Thioredoxin from Clostridium is the target here, a small enzyme that reduces disulfide bonds in other proteins. Every structure and every verdict below comes from computation, not from a laboratory measurement. The target sequence, which may be one domain of the protein, is: MIHLEEKDFDNEVRNYDGVVLIDFWATWCAPCKMIAPIVEALSKEITEVKFAKVDVDKNPAIANEFKIASIPTLKIFKAGEVVDTLVGFRPKEEIEALIRKHL

The binder is a 65-residue miniprotein, and its starting sequence is: MSREELKREIFEEMAEKFGYMYEEVGSEETLETYAEAIDILENRDIPVAQLRQMLEFLREYLRSR

Folding the sequences together gives this model.
């Protein structure tokens, strides 16, 4: 699990050819804590995907660029472009299927 | 909704969703994470707008199979 900041975003996401799942979160967000174990479990199971987190309070420019209106939000990137967005509480299997759709 | 009503609704939704989550990834870490989430809700001074956003996230449940 990679904790992204603005300084790392270009190299880890924009200039990365593979698939990245980004978990947008904040320290005040109780539901963000609830989904963290699900995302962590997936990161250990799907090793061909880069899993990362962005703290929207520490990285407002990133949050604004991708129009993060609510958290938690999961966004799937491929070759530096957003290919899917997941909002809402979903079962682990559904999140996994969405990720694998882009592999 | 009042702040108290929002917190009550969020608490109820979190308890329900935790049940589903524990079935999927049950562990001591999952329990610790849930306790942390409850602590945030109870003890952080969270603006009403953010509480409303949390409730909407929890309620946006997609149909499971």
């Amino acid at each position: 699990m990679i904790h992204l900041e603005e300084k790392d975003f270009d190299n880890e996401v924009r200039n990365y050819d593979g698939v990245v799942l980004i978990d947008f979160w904040a320290t005040w967000c109780a539901p963000c804590k609830m989904i963290a174990p699900i995302v962590e479990a997936l990161s250990k199971e799907i090793t061909e995907v880069k899993f990362a987190k962005v703290d929207v309070d520490k990285n407002p420019a990133i949050a604004n660029e991708f129009k993060i209106a609510s958290i938690p939000t999961l966004k799937i990137f491929k070759a530096g472009e957003v290919v899917d967005t997941l909002v809402g509480f979903r079962p682990k299997e559904e999140i996994e299927a969405l990720i694998r759709k882009h592999l | 909704m009042s702040r108290e009503e929002l917190k009550r609704e969020i608490f109820e939704e979190m308890a329900e969703k935790f049940g589903y989550m524990y079935e999927e990834v049950g562990s001591e870490e999952t329990l610790e994470t849930y306790a942390e989430a409850i602590d945030i809700l109870e003890n952080r001074d969270i603006p009403v707008a953010q509480l409303r956003q949390m409730l909407e996230f929890l309620r946006e449940y997609l149909r499971s199979r």

The starting design lays three helices over the active-site end of the target. Helix 2 is central: its Ile40 touches target residues Trp28, Ala30 and Lys33, while Ala37 sits on Ala30, Tyr34 on Met34, and Thr33 on Lys33 and Pro37. Helix 1 lies to one side, with Met14 and Met21 on Met34, Lys17 on Phe89, and Glu24 hydrogen-bonded to the backbone of Lys92. Helix 3 lies to the other, where Met54, Phe57 and Leu58 cover Pro31 and its surroundings and Gln53 reaches Ser70 and Ile71. This design is the first template.

The first mutant combines Lys17Met, Arg44Tyr and Met54Glu. Lys17 touches Phe89; Arg44 lies on Trp28 and hydrogen-bonds to the backbone of Thr27; Met54 covers Trp28, Cys29 and Pro31. If these three mutations are engineered into the binder, the prediction is that the target will find it a tighter partner, and the mutant becomes the template. Met17 reaches Met34 as well as Phe89, Tyr44 keeps Trp28, and Glu54 keeps only Pro31. A nonpolar side chain at 17 and an aromatic one at 44 plausibly suit these neighbors, but the trio cannot be divided into separate credits.

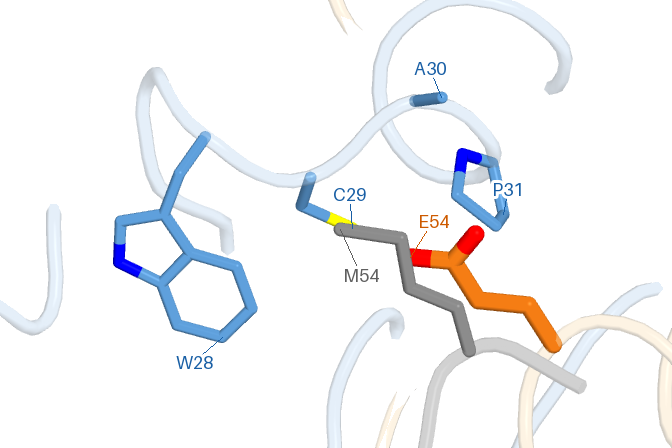
Met54Glu in close-up, with the old side chain in gray, the new one in orange and target residues Trp28, Cys29, Ala30 and Pro31 in blue. These views use one predicted model apiece and draw its polar contacts as dashes; the description keeps to bonds found in a majority of the models.

Next comes Val25Arg, in the loop after helix 1, where Val25 now touches Ile38 and Ala41. Once it is introduced, the binder becomes, by prediction, a far weaker binder, and the template stands. Arg25 cannot be placed with confidence. A long, charged side chain is probably a poor replacement for a compact nonpolar one beside Ile38 and Ala41.

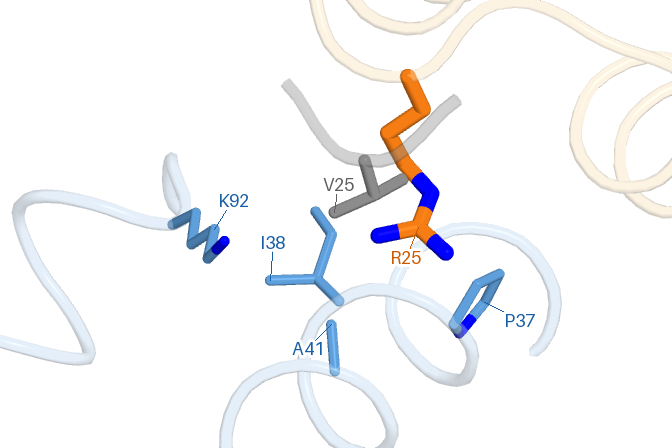
Val25Arg in close-up, with target residues Pro37, Ile38, Ala41 and Lys92.

Consider Gln50Glu, on helix 3, where Gln50 rests against Trp28. Relative to the template, the predicted affinity of this binder for the target is neither raised nor lowered to any real degree, so Gln50 stays. Glu50 makes the same contact with Trp28, though Ile40 loses Cys29. The two side chains are nearly the same size, which may be why the exchange matters so little.

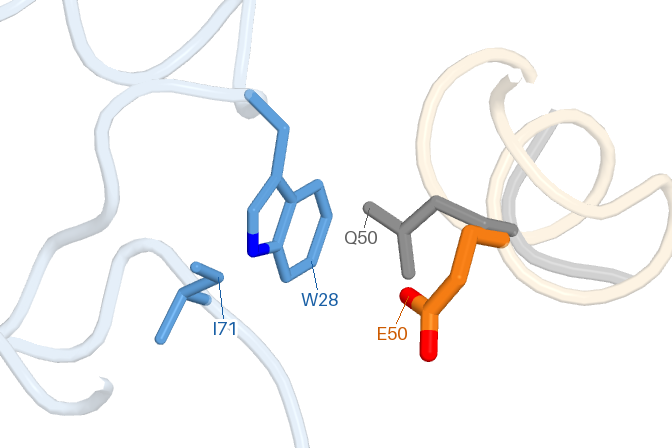
Gln50Glu in close-up, with target residues Trp28 and Ile71.

Ile40Tyr changes the center of helix 2, where Ile40 touches Trp28, Cys29, Ala30 and Lys33. Looking at this mutation, the predicted binding verdict is unfavorable, and the template is kept. The model finds no dependable position for Tyr40. The likely reason is size: tyrosine is much bulkier than isoleucine, and this spot is already crowded with contacts.

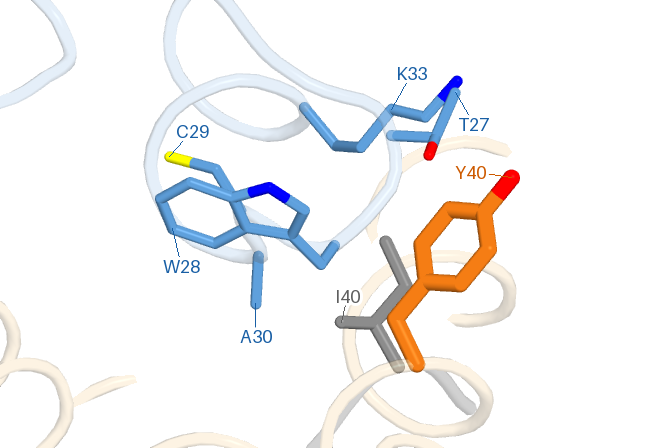
Ile40Tyr in close-up, with target residues Thr27, Trp28, Cys29, Ala30 and Lys33.

Gln50Asp returns to the position facing Trp28, this time with a shorter acid. If it is engineered into this binder, the target is expected to find it a more or less unchanged partner, and Gln50 remains. Asp50 still touches Trp28. Elsewhere, the binder's Glu36 gains a salt bridge with Lys33 while Ile40 loses Cys29. The position seems tolerant of polar side chains, whether charged or neutral.

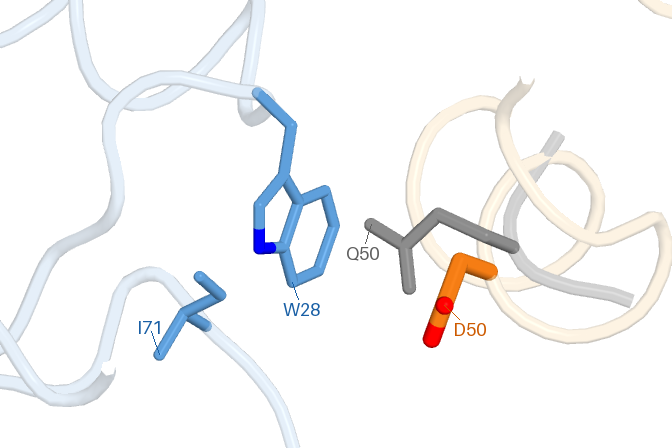
Gln50Asp in close-up, with target residues Trp28 and Ile71.

Arg65Tyr alters the end of the chain, where Arg65 lies on Pro91 and forms a salt bridge with Glu93. Once it is introduced, the binder becomes a weaker binder in the model's estimate, and the template keeps Arg65. Tyr65 holds on to Pro91 but has no charge to offer Glu93, and the hydrogen bond from Glu24 to the Lys92 backbone disappears too. The lost charge pairing is the simplest explanation.

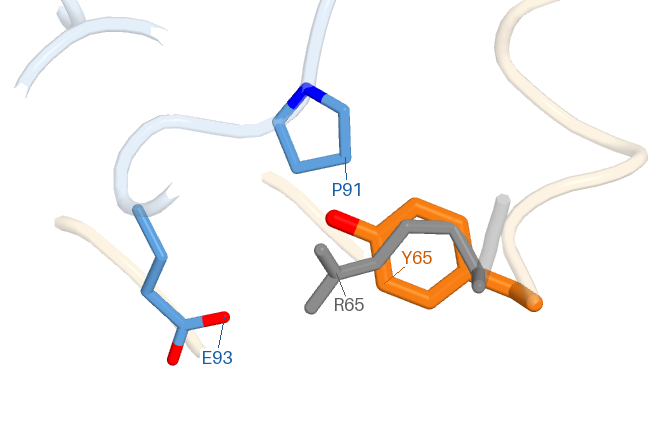
Arg65Tyr in close-up, with target residues Pro91 and Glu93.

Consider Tyr34Phe, which removes only a hydroxyl from a helix 2 residue lying on Met34. Relative to the template, the affinity is predicted to be about the same, so Tyr34 stays. Phe34 touches Met34 just as Tyr34 does. The aromatic ring probably supplies what matters here, with the hydroxyl adding little.

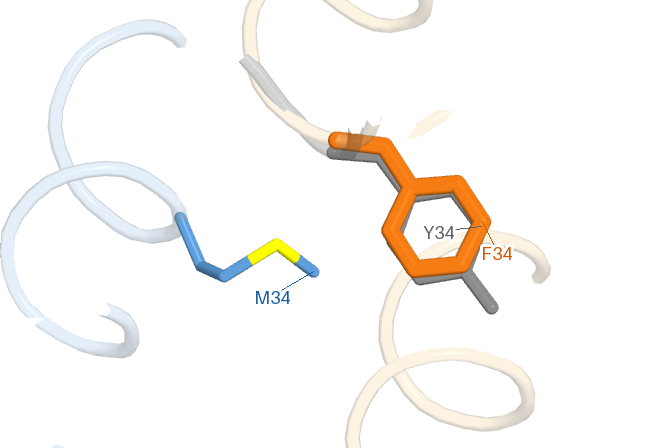
Tyr34Phe in close-up, with target residue Met34.

Thr33Ala trims a side chain at the start of helix 2, where Thr33 touches Pro37. Looking at this mutation, the predicted binding verdict is favorable, and the template now carries Ala33. The smaller residue retains Pro37, and nearby Glu36 comes to rest on Lys33. Alanine has no polar hydroxyl to leave against a nonpolar proline, which may be part of the benefit.

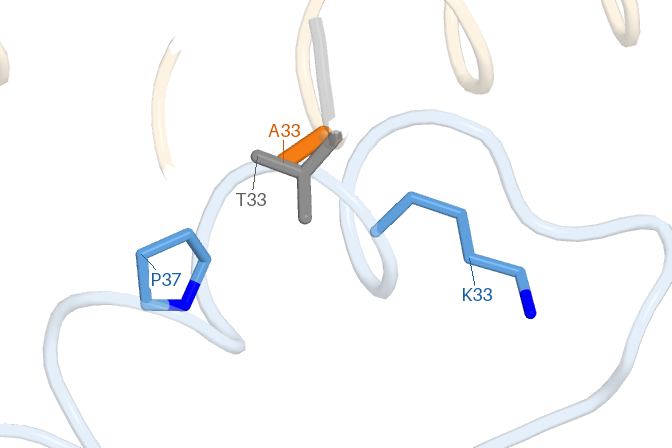
Thr33Ala in close-up, with target residues Lys33 and Pro37.

Another triple mutant joins Met21Arg, Ile40Leu and Tyr44Gly. Met21 touches Met34, Pro37 and Ile38; Ile40 touches Trp28, Cys29, Ala30 and Lys33; Tyr44 touches Trp28. If all three are engineered into this binder, the target is predicted to find it a far looser partner, and the template is unchanged. Leu40 keeps all four contacts of Ile40. Arg21 loses Pro37 but hydrogen-bonds to the Arg90 backbone, and Gly44, with no side chain, leaves Trp28. Suspicion falls on positions 21 and 44, though the mutations are not tested apart.

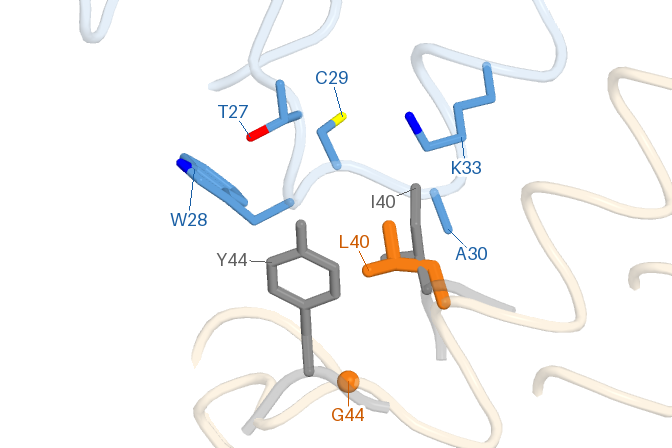
Ile40Leu and Tyr44Gly in close-up, with target residues Thr27, Trp28, Cys29, Ala30 and Lys33.

Ser27Pro sits in the loop between helices 1 and 2, where Ser27 has no lasting contact with the target. Once it is introduced, the binder becomes neither a clearly tighter nor a clearly weaker binder, according to the prediction, and Ser27 stays. Pro27 makes no contact either. Small shifts occur nearby, with Met21 exchanging Pro37 for Phe89, and they appear to balance out.

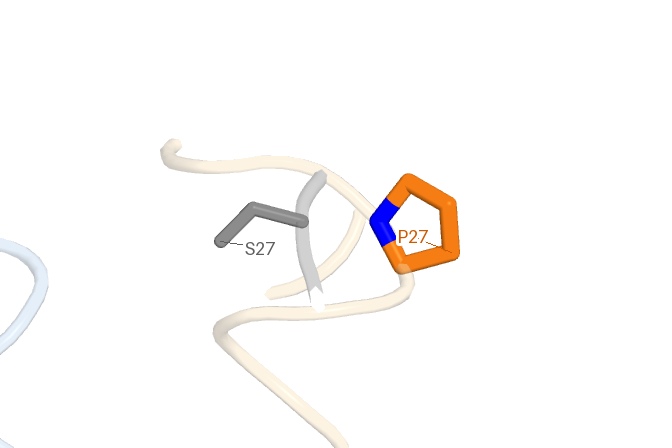
Ser27Pro in close-up, with no target residue near enough to be drawn.

Consider Glu24Tyr, near the end of helix 1. Glu24 hydrogen-bonds to the backbone of Lys92, although it also lies near the like-charged Glu93. Relative to the template, the predicted affinity is greatly lowered, and Glu24 is retained. Tyr24 lies on Lys92 but does not replace the hydrogen bond. Losing that bond, together with a negative charge beside a lysine, probably outweighs any relief from Glu93.

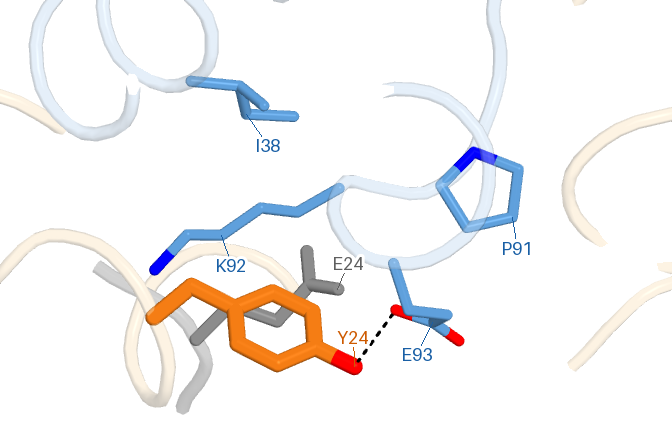
Glu24Tyr in close-up, with target residues Ile38, Pro91, Lys92 and Glu93.

Glu29Asp shortens an acid at the edge of the interface, where Glu29 only grazes Pro37, Glu40 and Lys44. Looking at this mutation, the predicted binding verdict is neutral, and the template keeps Glu29. Asp29 retains just a faint touch on Pro37. With so little contact at the outset, there is little to lose.

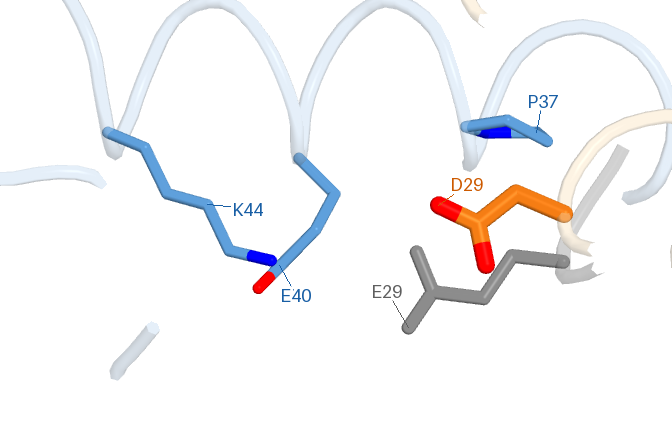
Glu29Asp in close-up, with target residues Pro37, Glu40 and Lys44.

Ala37Ile enlarges a helix 2 residue that sits on Ala30 and Met34. If it is engineered into this binder, the target is predicted to find it a looser partner, so Ala37 stays. Ile37 adds Lys33 to its contacts, yet Met21 loses Pro37 and Ile38, and Ala33 loses Pro37. The extra bulk probably disturbs neighbors that were better placed before.

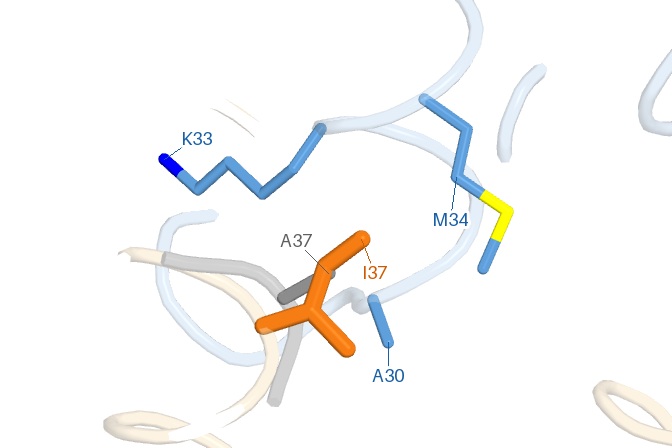
Ala37Ile in close-up, with target residues Ala30, Lys33 and Met34.

Glu36Arg reverses a charge on helix 2, where Glu36 forms a salt bridge with Lys33. Once it is introduced, the binder becomes a weaker binder by prediction, and the template keeps its acid. Arg36 still touches Lys33, but an attraction between opposite charges has become a repulsion between like ones.

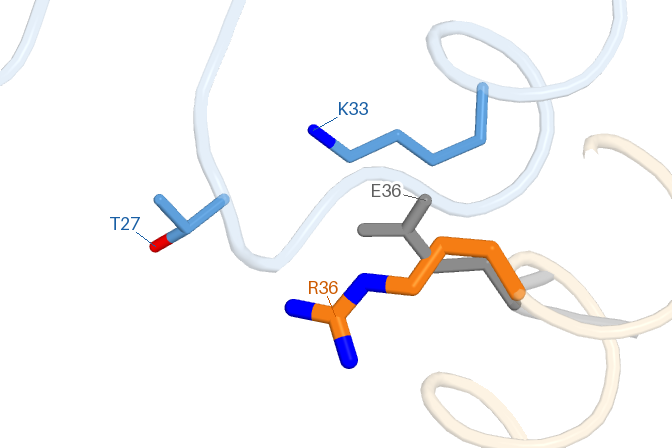
Glu36Arg in close-up, with target residues Thr27 and Lys33.

Met21Ile and Gln50Glu come as a pair. Met21 touches Met34, Pro37 and Ile38, and Gln50 touches Trp28. Consider them together: relative to the template, the predicted affinity is raised, and both are carried forward. Ile21 keeps Met34 and Ile38 but not Pro37, while Glu50 keeps Trp28. Since Gln50Glu alone made little difference on an earlier template, Met21Ile is the likelier source of the gain, though it is not tested alone.

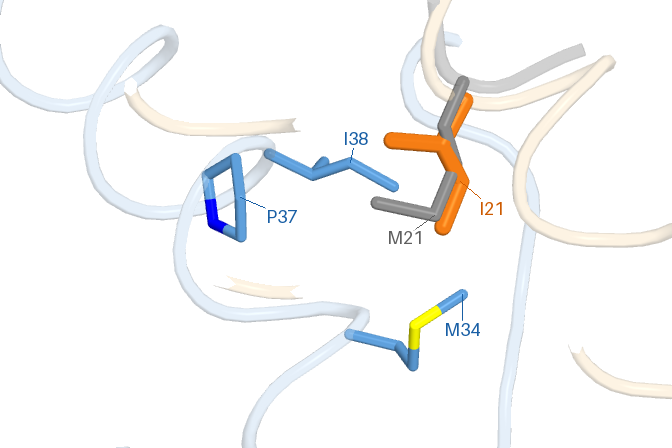
Met21Ile in close-up, with target residues Met34, Pro37 and Ile38.

Glu29Lys and Leu41Glu change two marginal helix 2 residues: Glu29 grazes Pro37, Glu40 and Lys44, and Leu41 grazes Ala30. Looking at this pair, the predicted binding verdict is strongly unfavorable, and the template stays. Neither new side chain settles into a trustworthy position. Each mutation changes the local charge, but the result cannot be assigned to one or the other.

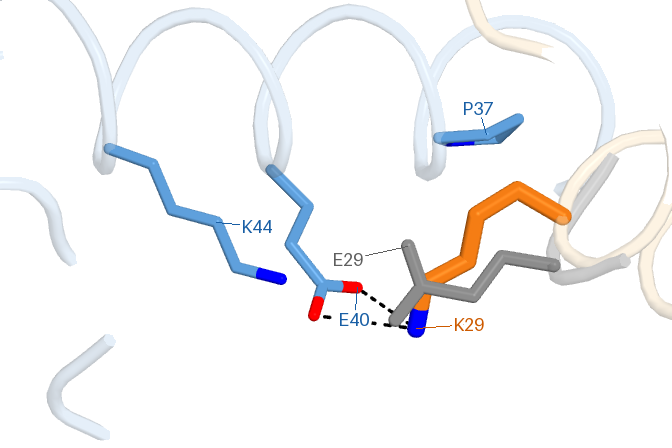
Glu29Lys in close-up, with target residues Pro37, Glu40 and Lys44.

Glu13Leu lies on helix 1, where Glu13 has no steady contact with the target. If it is engineered into this binder, the target is predicted to find it a tighter partner, and Leu13 joins the template. Leu13 does not touch the target either; the one change is that Val25 moves from Pro37 to Lys92. The contacts do not explain the gain.

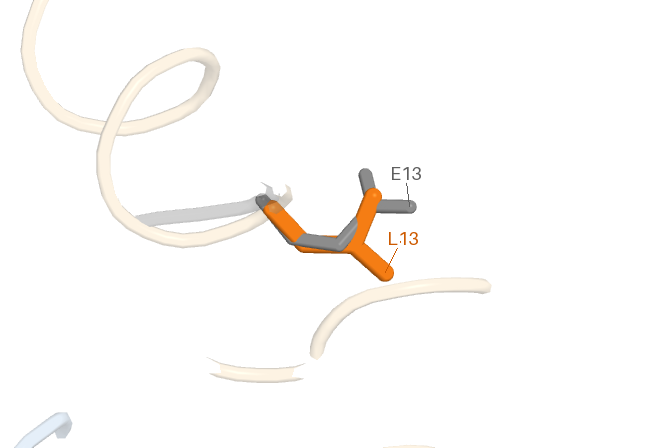
Glu13Leu in close-up, with no target residue near enough to be drawn.

Ala35Glu places an acid on helix 2 at a position that does not meet the target. Once it is introduced, the binder becomes neither tighter nor weaker to any notable degree, as predicted, and Ala35 remains. Glu35 makes no steady contact, in keeping with a site that has little say in binding.

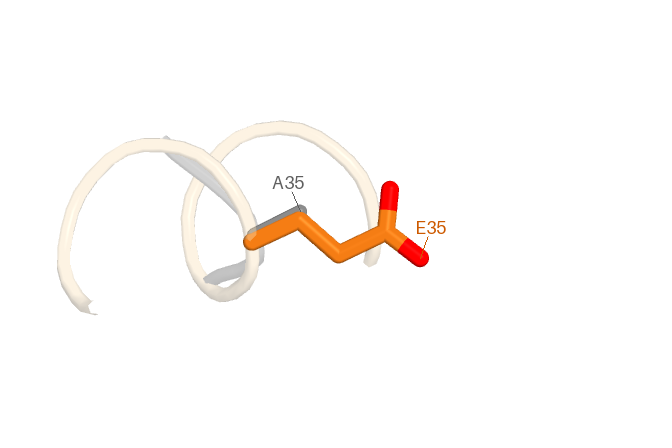
Ala35Glu in close-up, with no target residue near enough to be drawn.

Gly19Pro puts a proline in helix 1, where Gly19 makes no steady contact. Consider its effect: relative to the template, the affinity is predicted to be raised, and Pro19 is carried forward. Pro19 touches nothing on the target. Ile21 gains Phe89 and Val25 regains Pro37, but Met14 loses Ala30, and Glu24 again lies close to Glu93. These mixed changes leave the cause open.

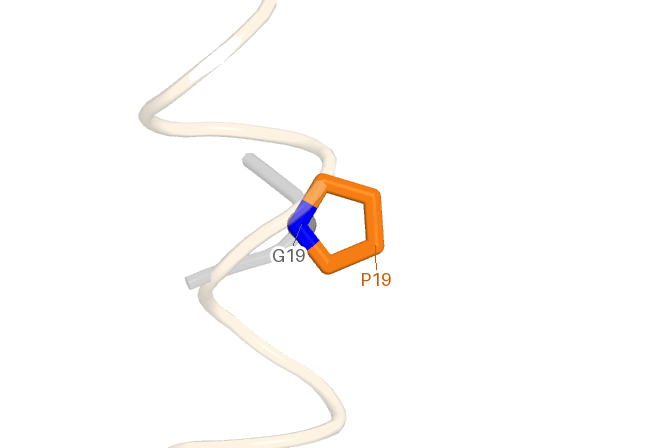
Gly19Pro in close-up, with no target residue near enough to be drawn.

That mutant is the best design overall. It carries Glu13Leu, Lys17Met, Gly19Pro, Met21Ile, Thr33Ala, Arg44Tyr, Gln50Glu and Met54Glu, and is predicted to bind far better than the starting design. Its sequence is: MSREELKREIFELMAEMFPYIYEEVGSEETLEAYAEAIDILENYDIPVAELRQELEFLREYLRSR

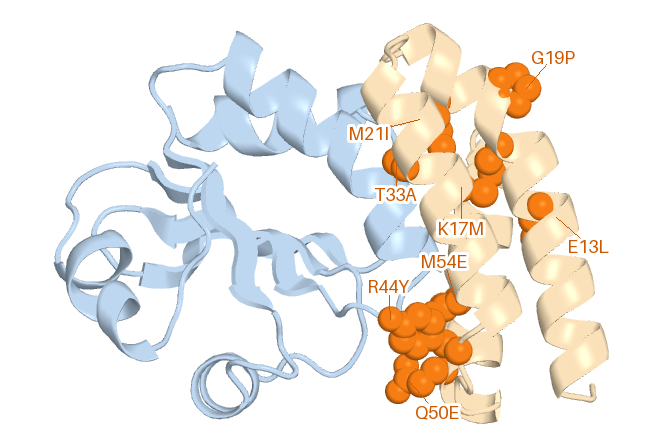
The whole final complex, with the target in pale blue, the binder in pale orange and the side chains that differ from the start as orange spheres.

What the predictions favor on this target is a snug, mostly nonpolar center with well-placed charges around it. At the center, binder position 40 wants a mid-sized aliphatic side chain against Trp28, Cys29, Ala30 and Lys33; isoleucine serves, tyrosine does not, and leucine is seen only within a failing trio. Positions 33 and 37 want to stay small, as alanine. Position 34 wants an aromatic ring on Met34, with or without a hydroxyl. Position 25 wants compact valine rather than arginine, and position 21 appears to want a nonpolar residue, probably isoleucine, though both of its mutations arrived in company. At the rim, charge must match its partner: an acid at 36 for Lys33, glutamate at 24 for the Lys92 backbone, and arginine at 65 for Glu93. Position 50, against Trp28, accepts glutamine, glutamate or aspartate. Met17, Tyr44 and Glu54 succeed as a set, so their separate worth is unknown. Leu13 and Pro19 help without touching the target, for reasons the contacts do not show. The things to avoid are bulk in the crowded center, a long charged side chain at 25, and a positive charge facing Lys33.